Editing an antibody against ribosomal protein bS18

The target is small ribosomal subunit protein bS18, from the Terrabacteria group.

Target sequence: MSEQNSRPQNSERPQRSRRPQGGPRRRRKVDYIAANHIEFIDYKNTELLERFISERGKILPRRVTGTSAKNQRKVTTAIKRARIMALLPFVTED

Starting antibody Fv, with heavy (HC) and light (LC) chains each numbered sequentially: VH: QVQLQESGPGLVKPSQTLSLTCSFSGFSLSNSPNILGWIRQPSGKGLEWLAHINYLDRTNYNPSLKSRLTISKDTSKNQVSLKITSVTAADTAVYFCAHLYILSAAFDYWGQGTLVTVSS VL: DIQMTQSTSSLSASVGDRVTITCRASQSVDGFLNWYQQKPGKAVKLLIYYASSLQSGVPSRFSGSGSGTDYTLTISSLQQEDFATYFCQQEESAPFTFGQGTKLEIK

Modelled complex:
Amino acid sequence: MSEQNSRPQNSERPQRSRRPQGGPRRRRKVDYIAANHIEFIDYKNTELLERFISERGKILPRRVTGTSAKNQRKVTTAIKRARIMALLPFVTED
Amino acid sequence: QVQLQESGPGLVKPSQTLSLTCSFSGFSLSNSPNILGWIRQPSGKGLEWLAHINYLDRTNYNPSLKSRLTISKDTSKNQVSLKITSVTAADTAVYFCAHLYILSAAFDYWGQGTLVTVSS
Amino acid sequence: DIQMTQSTSSLSASVGDRVTITCRASQSVDGFLNWYQQKPGKAVKLLIYYASSLQSGVPSRFSGSGSGTDYTLTISSLQQEDFATYFCQQEESAPFTFGQGTKLEIK
């Protein structure tokens, strides 16, 4: 996340390279869904889905979890279905 | 085949508790991911979701009514019950029991409804 | 709460017509929108779930479309048995709210 060492925002092609950075560095974020070869996101699998929600039940953004856009959409749909089925809570605001 | 039958008192006086029962068959509310819920329709008005309960005894309530509502199930009798406390004329409606199915996540089977009138 | 608005309360059409019923949400419901049919003396019937998925046993003349806040139910060739009131309903967030209904009358 710093300057010297990988291409800035314009890196794109097979060069979605990860590069080392000096100083304290953010943990490398890996798409958990892809890394674990999860092909079907079962909304009944609350242990999986809970990785993608906050303590208050909000769906965590991709930048926090490292999830790809495609897998974020699938996880979001599964979480919302789990909420309908009363398997996961809706967001608490109080 | 899913079947749902509502049963209620017909007439309830203001300030009393309204008790409704839905008898069901054709699915399990204990070992399969099914939900049973209650939706009401005041005369000449739209539908209002009240509450539902899933196979794990977890519930969702309409927040505007939550303090007055209790949903429960008795799987040995294949029944789901709804209680509404402190009723007023605004609670006069047809009350529907409805099944929410895992694949559609929508209310895919409804009972015929039972009319409850709140009148002094 | 998410409010669901069906701007047309009553609609008249003839057998064979293409009919479109609209539903607008006060905020995005992300496709978590269902359509129901209600006839007097009959149980309410699910037609469309998740914006565009056709419920089993529902005739293919019914279809749903839309995204975000704007959704439509279409009947491609109206039949005599389609006289009913049609409701949309969102499940994006609790409380799960319904539109006020659109009564379809056959000329």

Every structure and binding effect described here is a computed prediction, not a measurement.

Round 1 tries HC Ile35Trp/Asn60Tyr/Leu103Trp with LC Phe32Trp. HC Ile35 rests on target Met85, HC Asn60 hydrogen-bonds to the target Arg83 backbone, HC Leu103 grazes target Tyr43, and LC Phe32 covers target Thr77, Lys80 and Ile84. Before this goes on the order sheet, does it hurt binding?

Prediction: Yes, binding suffers badly, and the starting design remains the reference, our best so far. The variant cannot be placed reliably on the target. Four larger aromatics may crowd the interface.

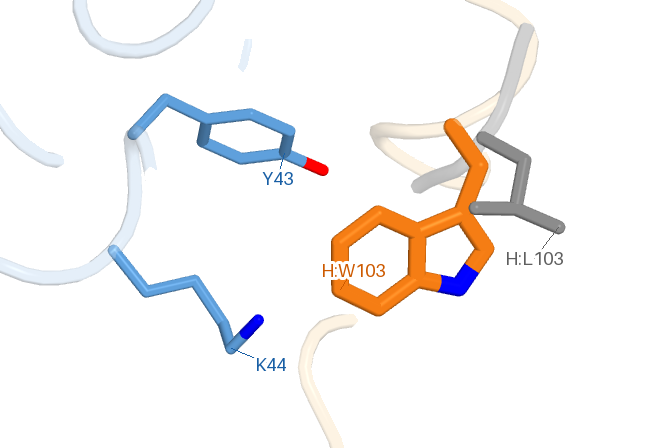
HC Leu103Trp is overlaid on the reference pose near target Tyr43 and Lys44, with the old side chain gray, the new one orange and target residues blue. Throughout, dashed lines are the polar contacts of just the one model drawn; the text goes by what most predictions agree on, which may be fewer bonds.

Round 2 combines HC Ile35Leu/Ile102Arg with LC Ser93Gln. HC Ile35 touches target Met85, and LC Ser93 brushes target Phe90. HC Ile102 lies against target Tyr43, Lys44 and Met85, its backbone hydrogen-bonding to that tyrosine. Is this an improvement over the reference?

Prediction: No, it's a big step backward, with no dependable binding geometry. Arginine is a plausible culprit, since it brings positive charge to a greasy contact beside a lysine.

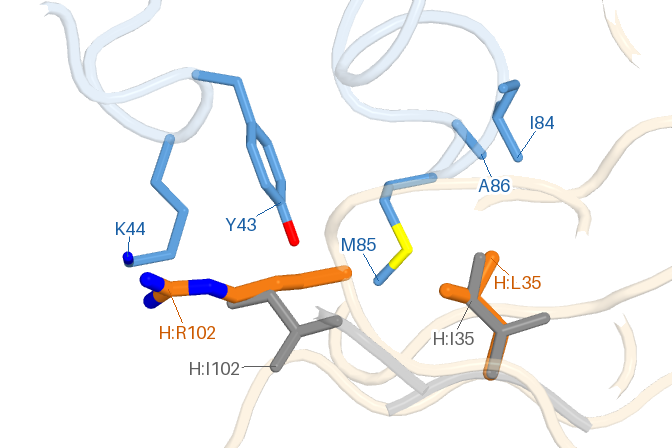
HC Ile35Leu/Ile102Arg is overlaid on the reference pose near target Tyr43, Lys44, Ile84 and Met85.

Round 3 is HC Ile35Phe/Asn54Trp/Ala105Met. HC Ile35 and Ala105 touch target Met85 and Ile84 respectively, while HC Asn54 hydrogen-bonds to the target backbone at Met85 and Ala86. Do these edits hurt binding?

Prediction: Yes, severely. No trustworthy complex emerges. All three side chains grow, perhaps beyond the room available.

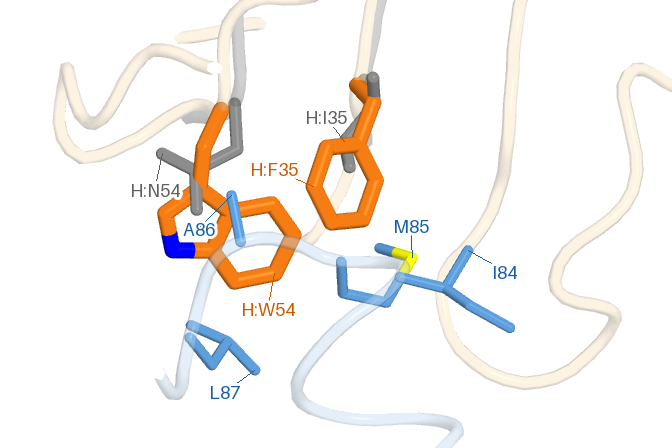
HC Ile35Phe/Asn54Trp is overlaid on the reference pose beside target Ile84, Met85, Ala86 and Leu87.

Round 4 pairs HC Asn54Gln/Thr59Ala with LC Phe32Met. HC Asn54 bonds to the backbone of target Met85 and Ala86, HC Thr59 skims that alanine, and LC Phe32 spans target Thr77, Lys80 and Ile84. Before we order it, does binding suffer?

Prediction: No, it improves greatly, and this becomes the reference. HC Gln54 keeps the bond to target Met85 and now also packs against it, while losing the Ala86 bond. HC Ala59 still skims target Ala86, and LC Met32 settles on target Lys80. Glutamine's reach or methionine's flexibility may improve the fit, but their effects cannot be separated.

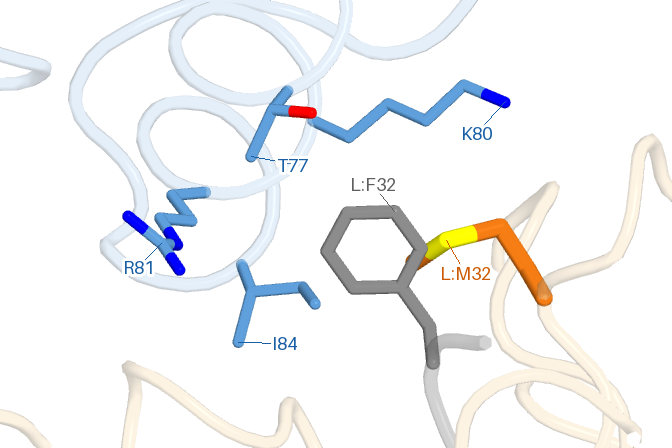
LC Phe32Met is shown with target Thr77, Lys80, Arg81 and Ile84.

Round 5 makes one edit, LC Glu92Phe, where the glutamate forms a salt bridge with target Lys80. Does this improve on the reference?

Prediction: No, it's a large step backward. The variant's placement is uncertain, but phenylalanine cannot form a salt bridge, so the lost charge pairing probably matters.

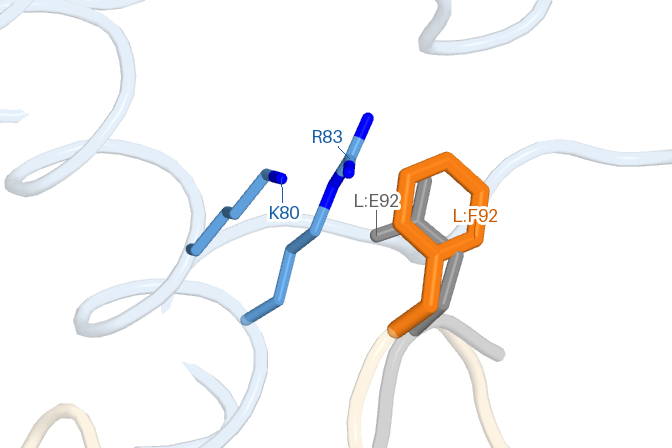
LC Glu92Phe is overlaid on the reference pose near target Lys80 and Arg83.

Round 6 tries HC Ile35Leu alone, at a position resting on target Met85. Does it hurt binding?

Prediction: No, it helps, and the edit joins the reference. Leucine touches the same methionine, so the contacts don't explain the gain, though its different branching may fit better. Round 2's loss now seems more likely to stem from its other edits.

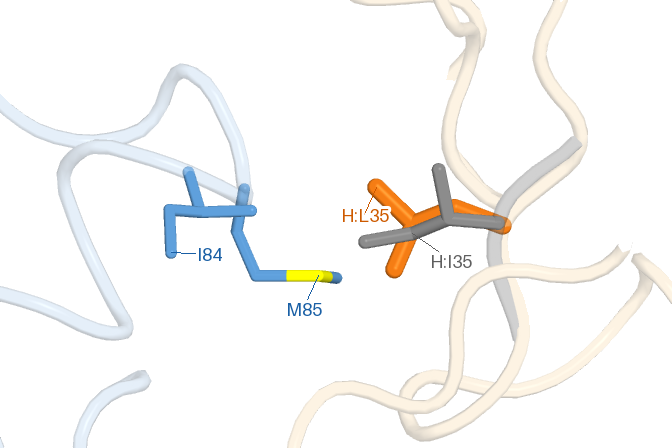
HC Ile35Leu is shown with target Ile84 and Met85.

Round 7 is LC Ala94Ile, where the alanine sits against target Phe90. Before it goes on the order sheet, does it cost any binding?

Prediction: No, it's essentially neutral, and the reference stays. Isoleucine meets the same ring, so its extra carbons seem tolerated without adding much.

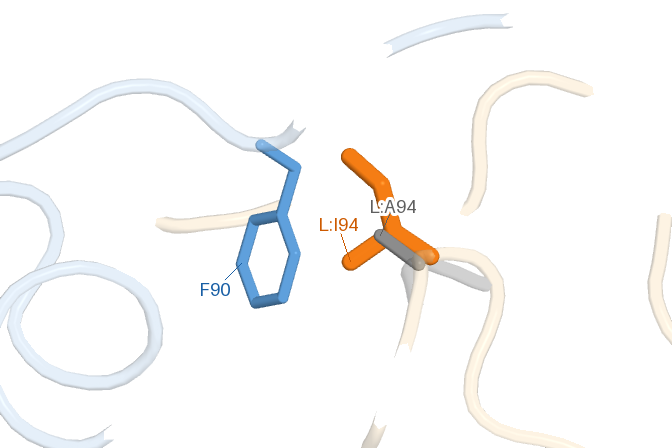
LC Ala94Ile is shown beside target Phe90.

Round 8 combines HC Tyr55Gln/Ile102Leu/Ala105Asp with LC Glu92Leu. In the reference, HC Tyr55 touches target Met85, and HC Ile102 nestles among target Tyr43, Arg81, Ile84 and Met85. HC Ala105 grazes target Ile84, and LC Glu92 pairs with target Lys80. Is this variant an improvement?

Prediction: No, it's far worse, with no reliable arrangement to inspect. Losing the salt bridge could be enough, and an aspartate beside hydrophobic target Ile84 may add to the cost.

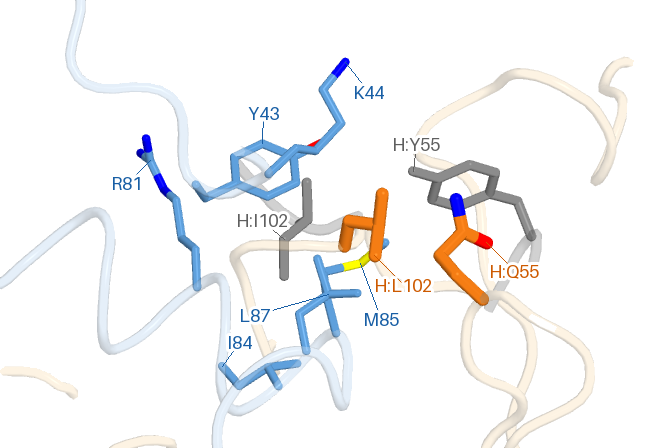
HC Tyr55Gln/Ile102Leu is overlaid on the reference pose near target Tyr43, Arg81, Ile84 and Met85.

Round 9 tries LC Ser93Asn. The serine only just reaches target Phe90. Does the edit hurt binding?

Prediction: No, binding is essentially unchanged, and the reference stays. Asparagine makes fuller contact with the ring, apparently for little net benefit.

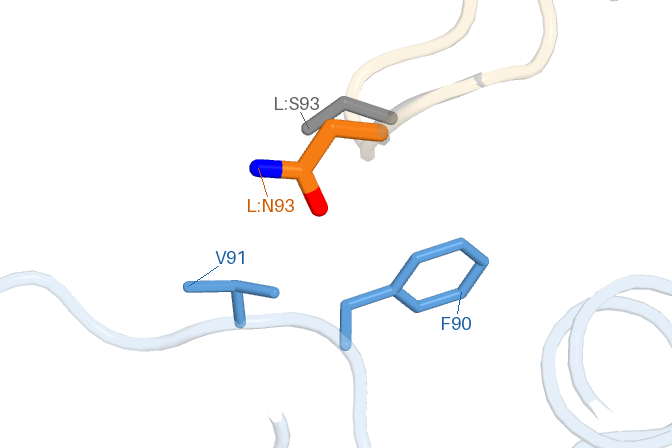
LC Ser93Asn is shown with target Phe90 and Val91.

Round 10 is HC Leu36Val, at a position with no consistent target contact. Does it beat the reference?

Prediction: No, it's on par and is not kept. Valine makes no lasting contact either, which probably explains the indifference.

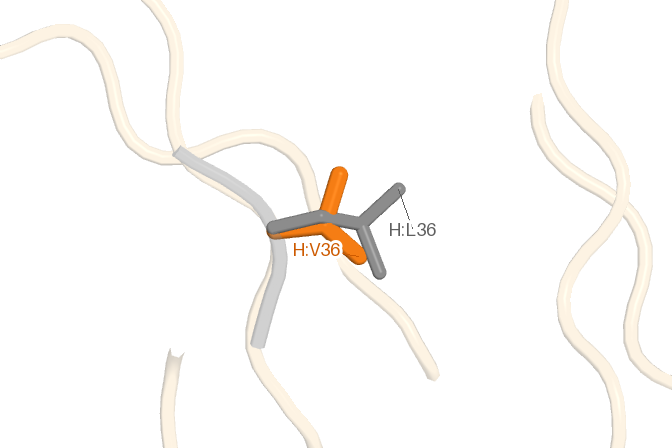
HC Leu36Val is shown with no target residue close enough to draw.

Round 11 tries HC Leu100Phe, where the leucine presses against target Ile84. Before we order this one, does it hurt binding?

Prediction: Yes, binding suffers greatly. Phenylalanine still touches target Ile84, and HC Leu35 now does too, but HC Ile102 loses that contact. The hydrogen bond from the HC Leu103 backbone to target Arg81 disappears, as does LC Met32's contact with target Lys80. The ring seems to displace its neighbors.

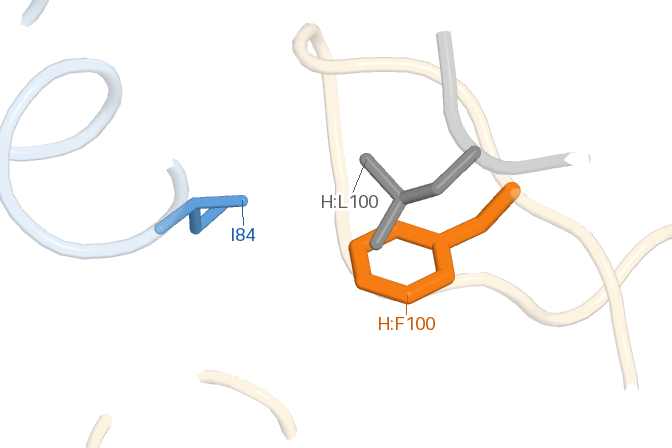
HC Leu100Phe is shown beside target Ile84.

Round 12 is LC Ala94Tyr, again replacing the alanine against target Phe90. Does it hurt binding?

Prediction: Yes, it hurts. Tyrosine keeps the contact, and LC Glu91 and Phe96 even gain packing against target Ile84. Those contacts don't explain the loss, though tyrosine may be too bulky where isoleucine fits.

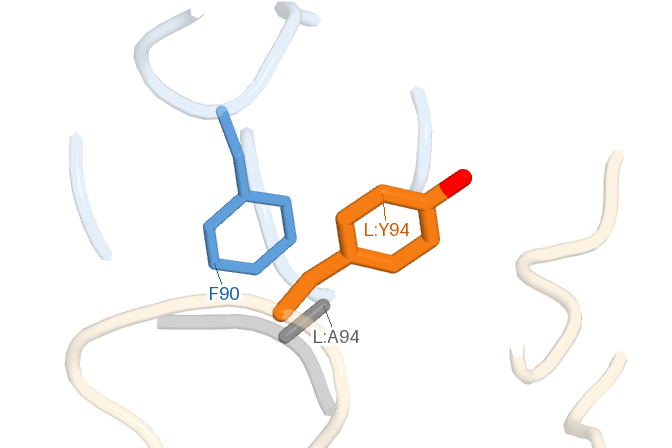
LC Ala94Tyr is shown beside target Phe90.

Round 13 joins HC His52Tyr/Asn60Ile/Ala105Gln with LC Glu92Val. HC His52 hydrogen-bonds to the target backbone at Ile84, and HC Asn60 does so at Arg83 and Ile84. HC Ala105 brushes target Ile84, and LC Glu92 bridges to target Lys80. Is this an improvement?

Prediction: No, it's a major step backward, and the complex is too uncertain to read. Replacing two backbone partners and a salt bridge probably strips away too much polar anchoring.

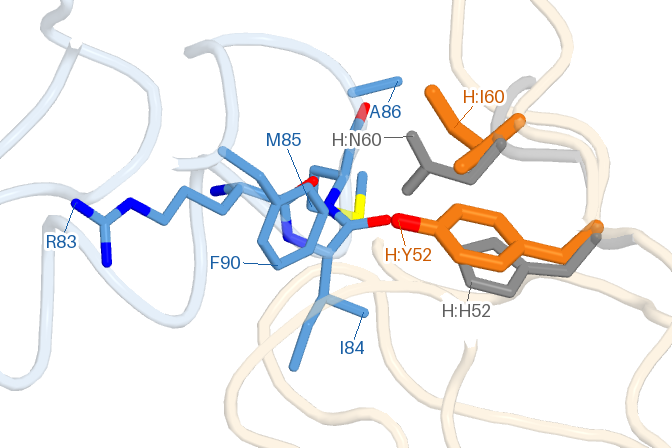
HC His52Tyr/Asn60Ile is overlaid on the reference pose near target Arg83, Ile84, Met85 and Ala86.

Round 14 tries HC Ile102Trp. The isoleucine sits among target Tyr43, Arg81, Ile84 and Met85. Before it goes on the order sheet, does binding suffer?

Prediction: Yes, badly. Tryptophan holds no stable target contact, HC Leu100 leaves target Ile84, and LC Met32 leaves target Lys80. HC Leu103 trades its backbone hydrogen bond to target Arg81 for packing. The site appears too tight for a double ring.

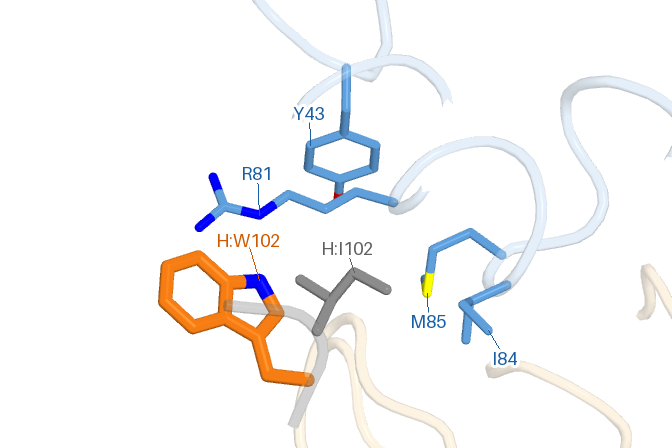
HC Ile102Trp is shown with target Tyr43, Arg81, Ile84 and Met85.

Round 15 combines HC Leu35Ile/Leu103Asn with LC Asp30Asn/Ala94Val. HC Leu35 touches target Met85, and the HC Leu103 backbone bonds to target Arg81. LC Asp30 forms a salt bridge with target Lys80, and LC Ala94 meets target Phe90. Do these edits hurt binding?

Prediction: Yes, heavily, leaving no credible placement on the target. Undoing round 6 and neutralizing one of the lysine's acidic partners could both contribute.

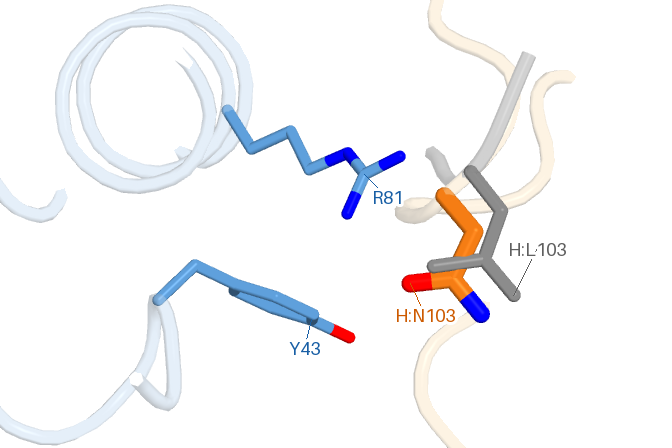
HC Leu103Asn is overlaid on the reference pose near target Tyr43 and Arg81.

Round 16 is HC His52Ser/Ala59Trp/Leu100Trp with LC Glu92Met. HC His52 bonds to the backbone of target Ile84, and HC Leu100 packs against that residue. HC Ala59 skims target Ala86, and LC Glu92 pairs with target Lys80. Does this improve on the reference?

Prediction: No, it falls far behind, with no settled geometry. It repeats two likely liabilities, an aromatic at HC position 100 and a missing charge at LC position 92.

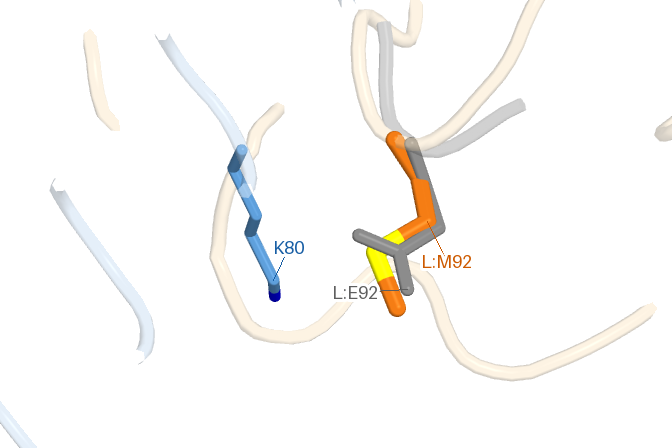
LC Glu92Met is overlaid on the reference pose beside target Lys80.

Round 17 pairs HC Ile102Leu with LC Glu91Thr/Ser93Asn/Ala94Ile. HC Ile102 contacts target Tyr43, Arg81, Ile84 and Met85, and LC Glu91 grazes target Ile84. LC Ser93 brushes target Phe90, while LC Ala94 rests against it. Before we order the set, does it hurt binding?

Prediction: No, it helps, and all four edits enter the reference. HC Leu102 keeps the same partners. LC Asn93 and Ile94 lie against target Phe90, LC Thr91 brushes it, and LC Asn93 also hydrogen-bonds to the target Val91 backbone.

Elsewhere, HC Leu35 reaches target Ile84 and HC Tyr55 hydrogen-bonds to target Lys44. Target Arg81 gains packing from HC Leu103 but loses hydrogen bonds to that residue's backbone and to LC Tyr50. LC Ser93Asn and Ala94Ile were each neutral alone, so the gain may come from the other two edits or from the combination.

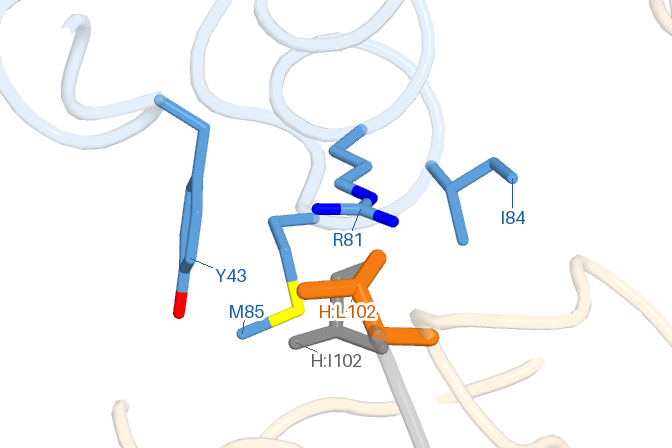
HC Ile102Leu is shown with target Tyr43, Arg81, Ile84 and Met85.

Round 18 tries HC Gln54Leu with LC Glu92Phe/Asn93Val. HC Gln54 packs against target Met85 and bonds to its backbone, and LC Glu92 bridges to target Lys80. LC Asn93 touches target Phe90 and bonds to the target Val91 backbone. Do these edits hurt binding?

Prediction: Yes, by a wide margin. The new side chains still touch target Met85, Lys80 and Phe90, but all three polar links vanish. LC Asp30 gains packing and a backbone hydrogen bond with target Lys80, while HC Leu35 leaves target Ile84 and HC Tyr55 and Arg58 lose their bonds to target Lys44 and Ala86. Greasy contact seems a poor substitute for polar pairing here.

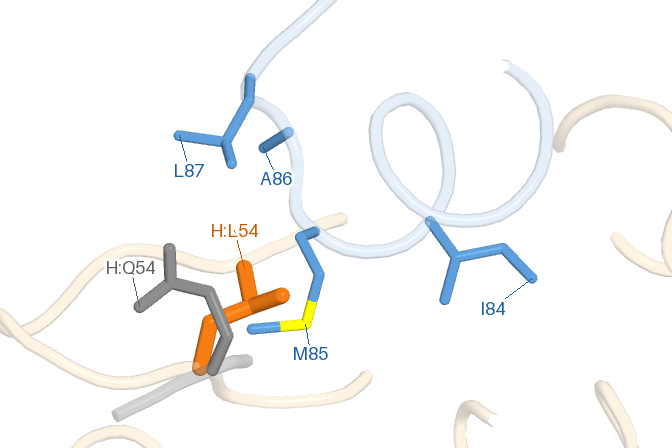
HC Gln54Leu is shown with target Ile84, Met85, Ala86 and Leu87.

The best design overall is the round 17 variant, predicted to bind far better than the start and modelled with a confident interface. It carries HC Ile35Leu/Asn54Gln/Thr59Ala/Ile102Leu and LC Phe32Met/Glu91Thr/Ser93Asn/Ala94Ile.

Its sequence: VH: QVQLQESGPGLVKPSQTLSLTCSFSGFSLSNSPNLLGWIRQPSGKGLEWLAHIQYLDRANYNPSLKSRLTISKDTSKNQVSLKITSVTAADTAVYFCAHLYLLSAAFDYWGQGTLVTVSS VL: DIQMTQSTSSLSASVGDRVTITCRASQSVDGMLNWYQQKPGKAVKLLIYYASSLQSGVPSRFSGSGSGTDYTLTISSLQQEDFATYFCQQTENIPFTFGQGTKLEIK

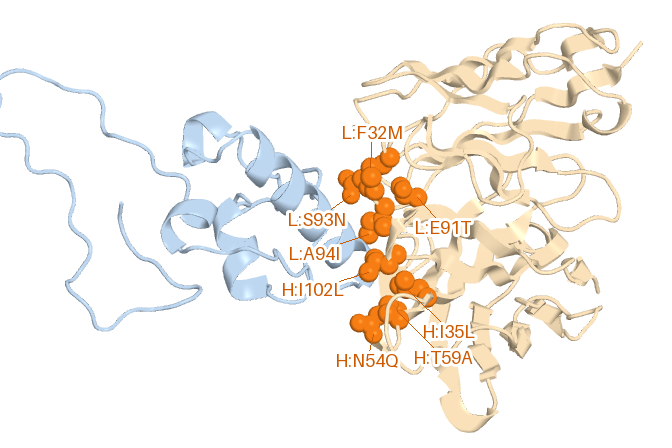
The whole final complex is shown with the target pale blue, the binder pale orange and side chains that differ from the start as orange spheres.

For this target, the predictions favor medium-sized aliphatic side chains around its Ile84 and Met85, with leucine at HC positions 35, 100 and 102. Around that core, the favored design uses polar side chains to hold the target backbone from Arg83 to Ala86, through HC His52, Gln54, Arg58 and Asn60, though none of these is tested alone.

The predictions also favor acidic partners for target Lys80, with firmer evidence for LC Glu92 than for LC Asp30, and LC Met32 packs alongside them. Target Phe90 is met by LC Asn93, Ile94 and Phe96, and alanine or isoleucine both appear acceptable at LC position 94. The predicted liabilities to avoid are large aromatics at HC positions 100 and 102, tyrosine at LC position 94, and hydrophobic replacements for LC Glu92.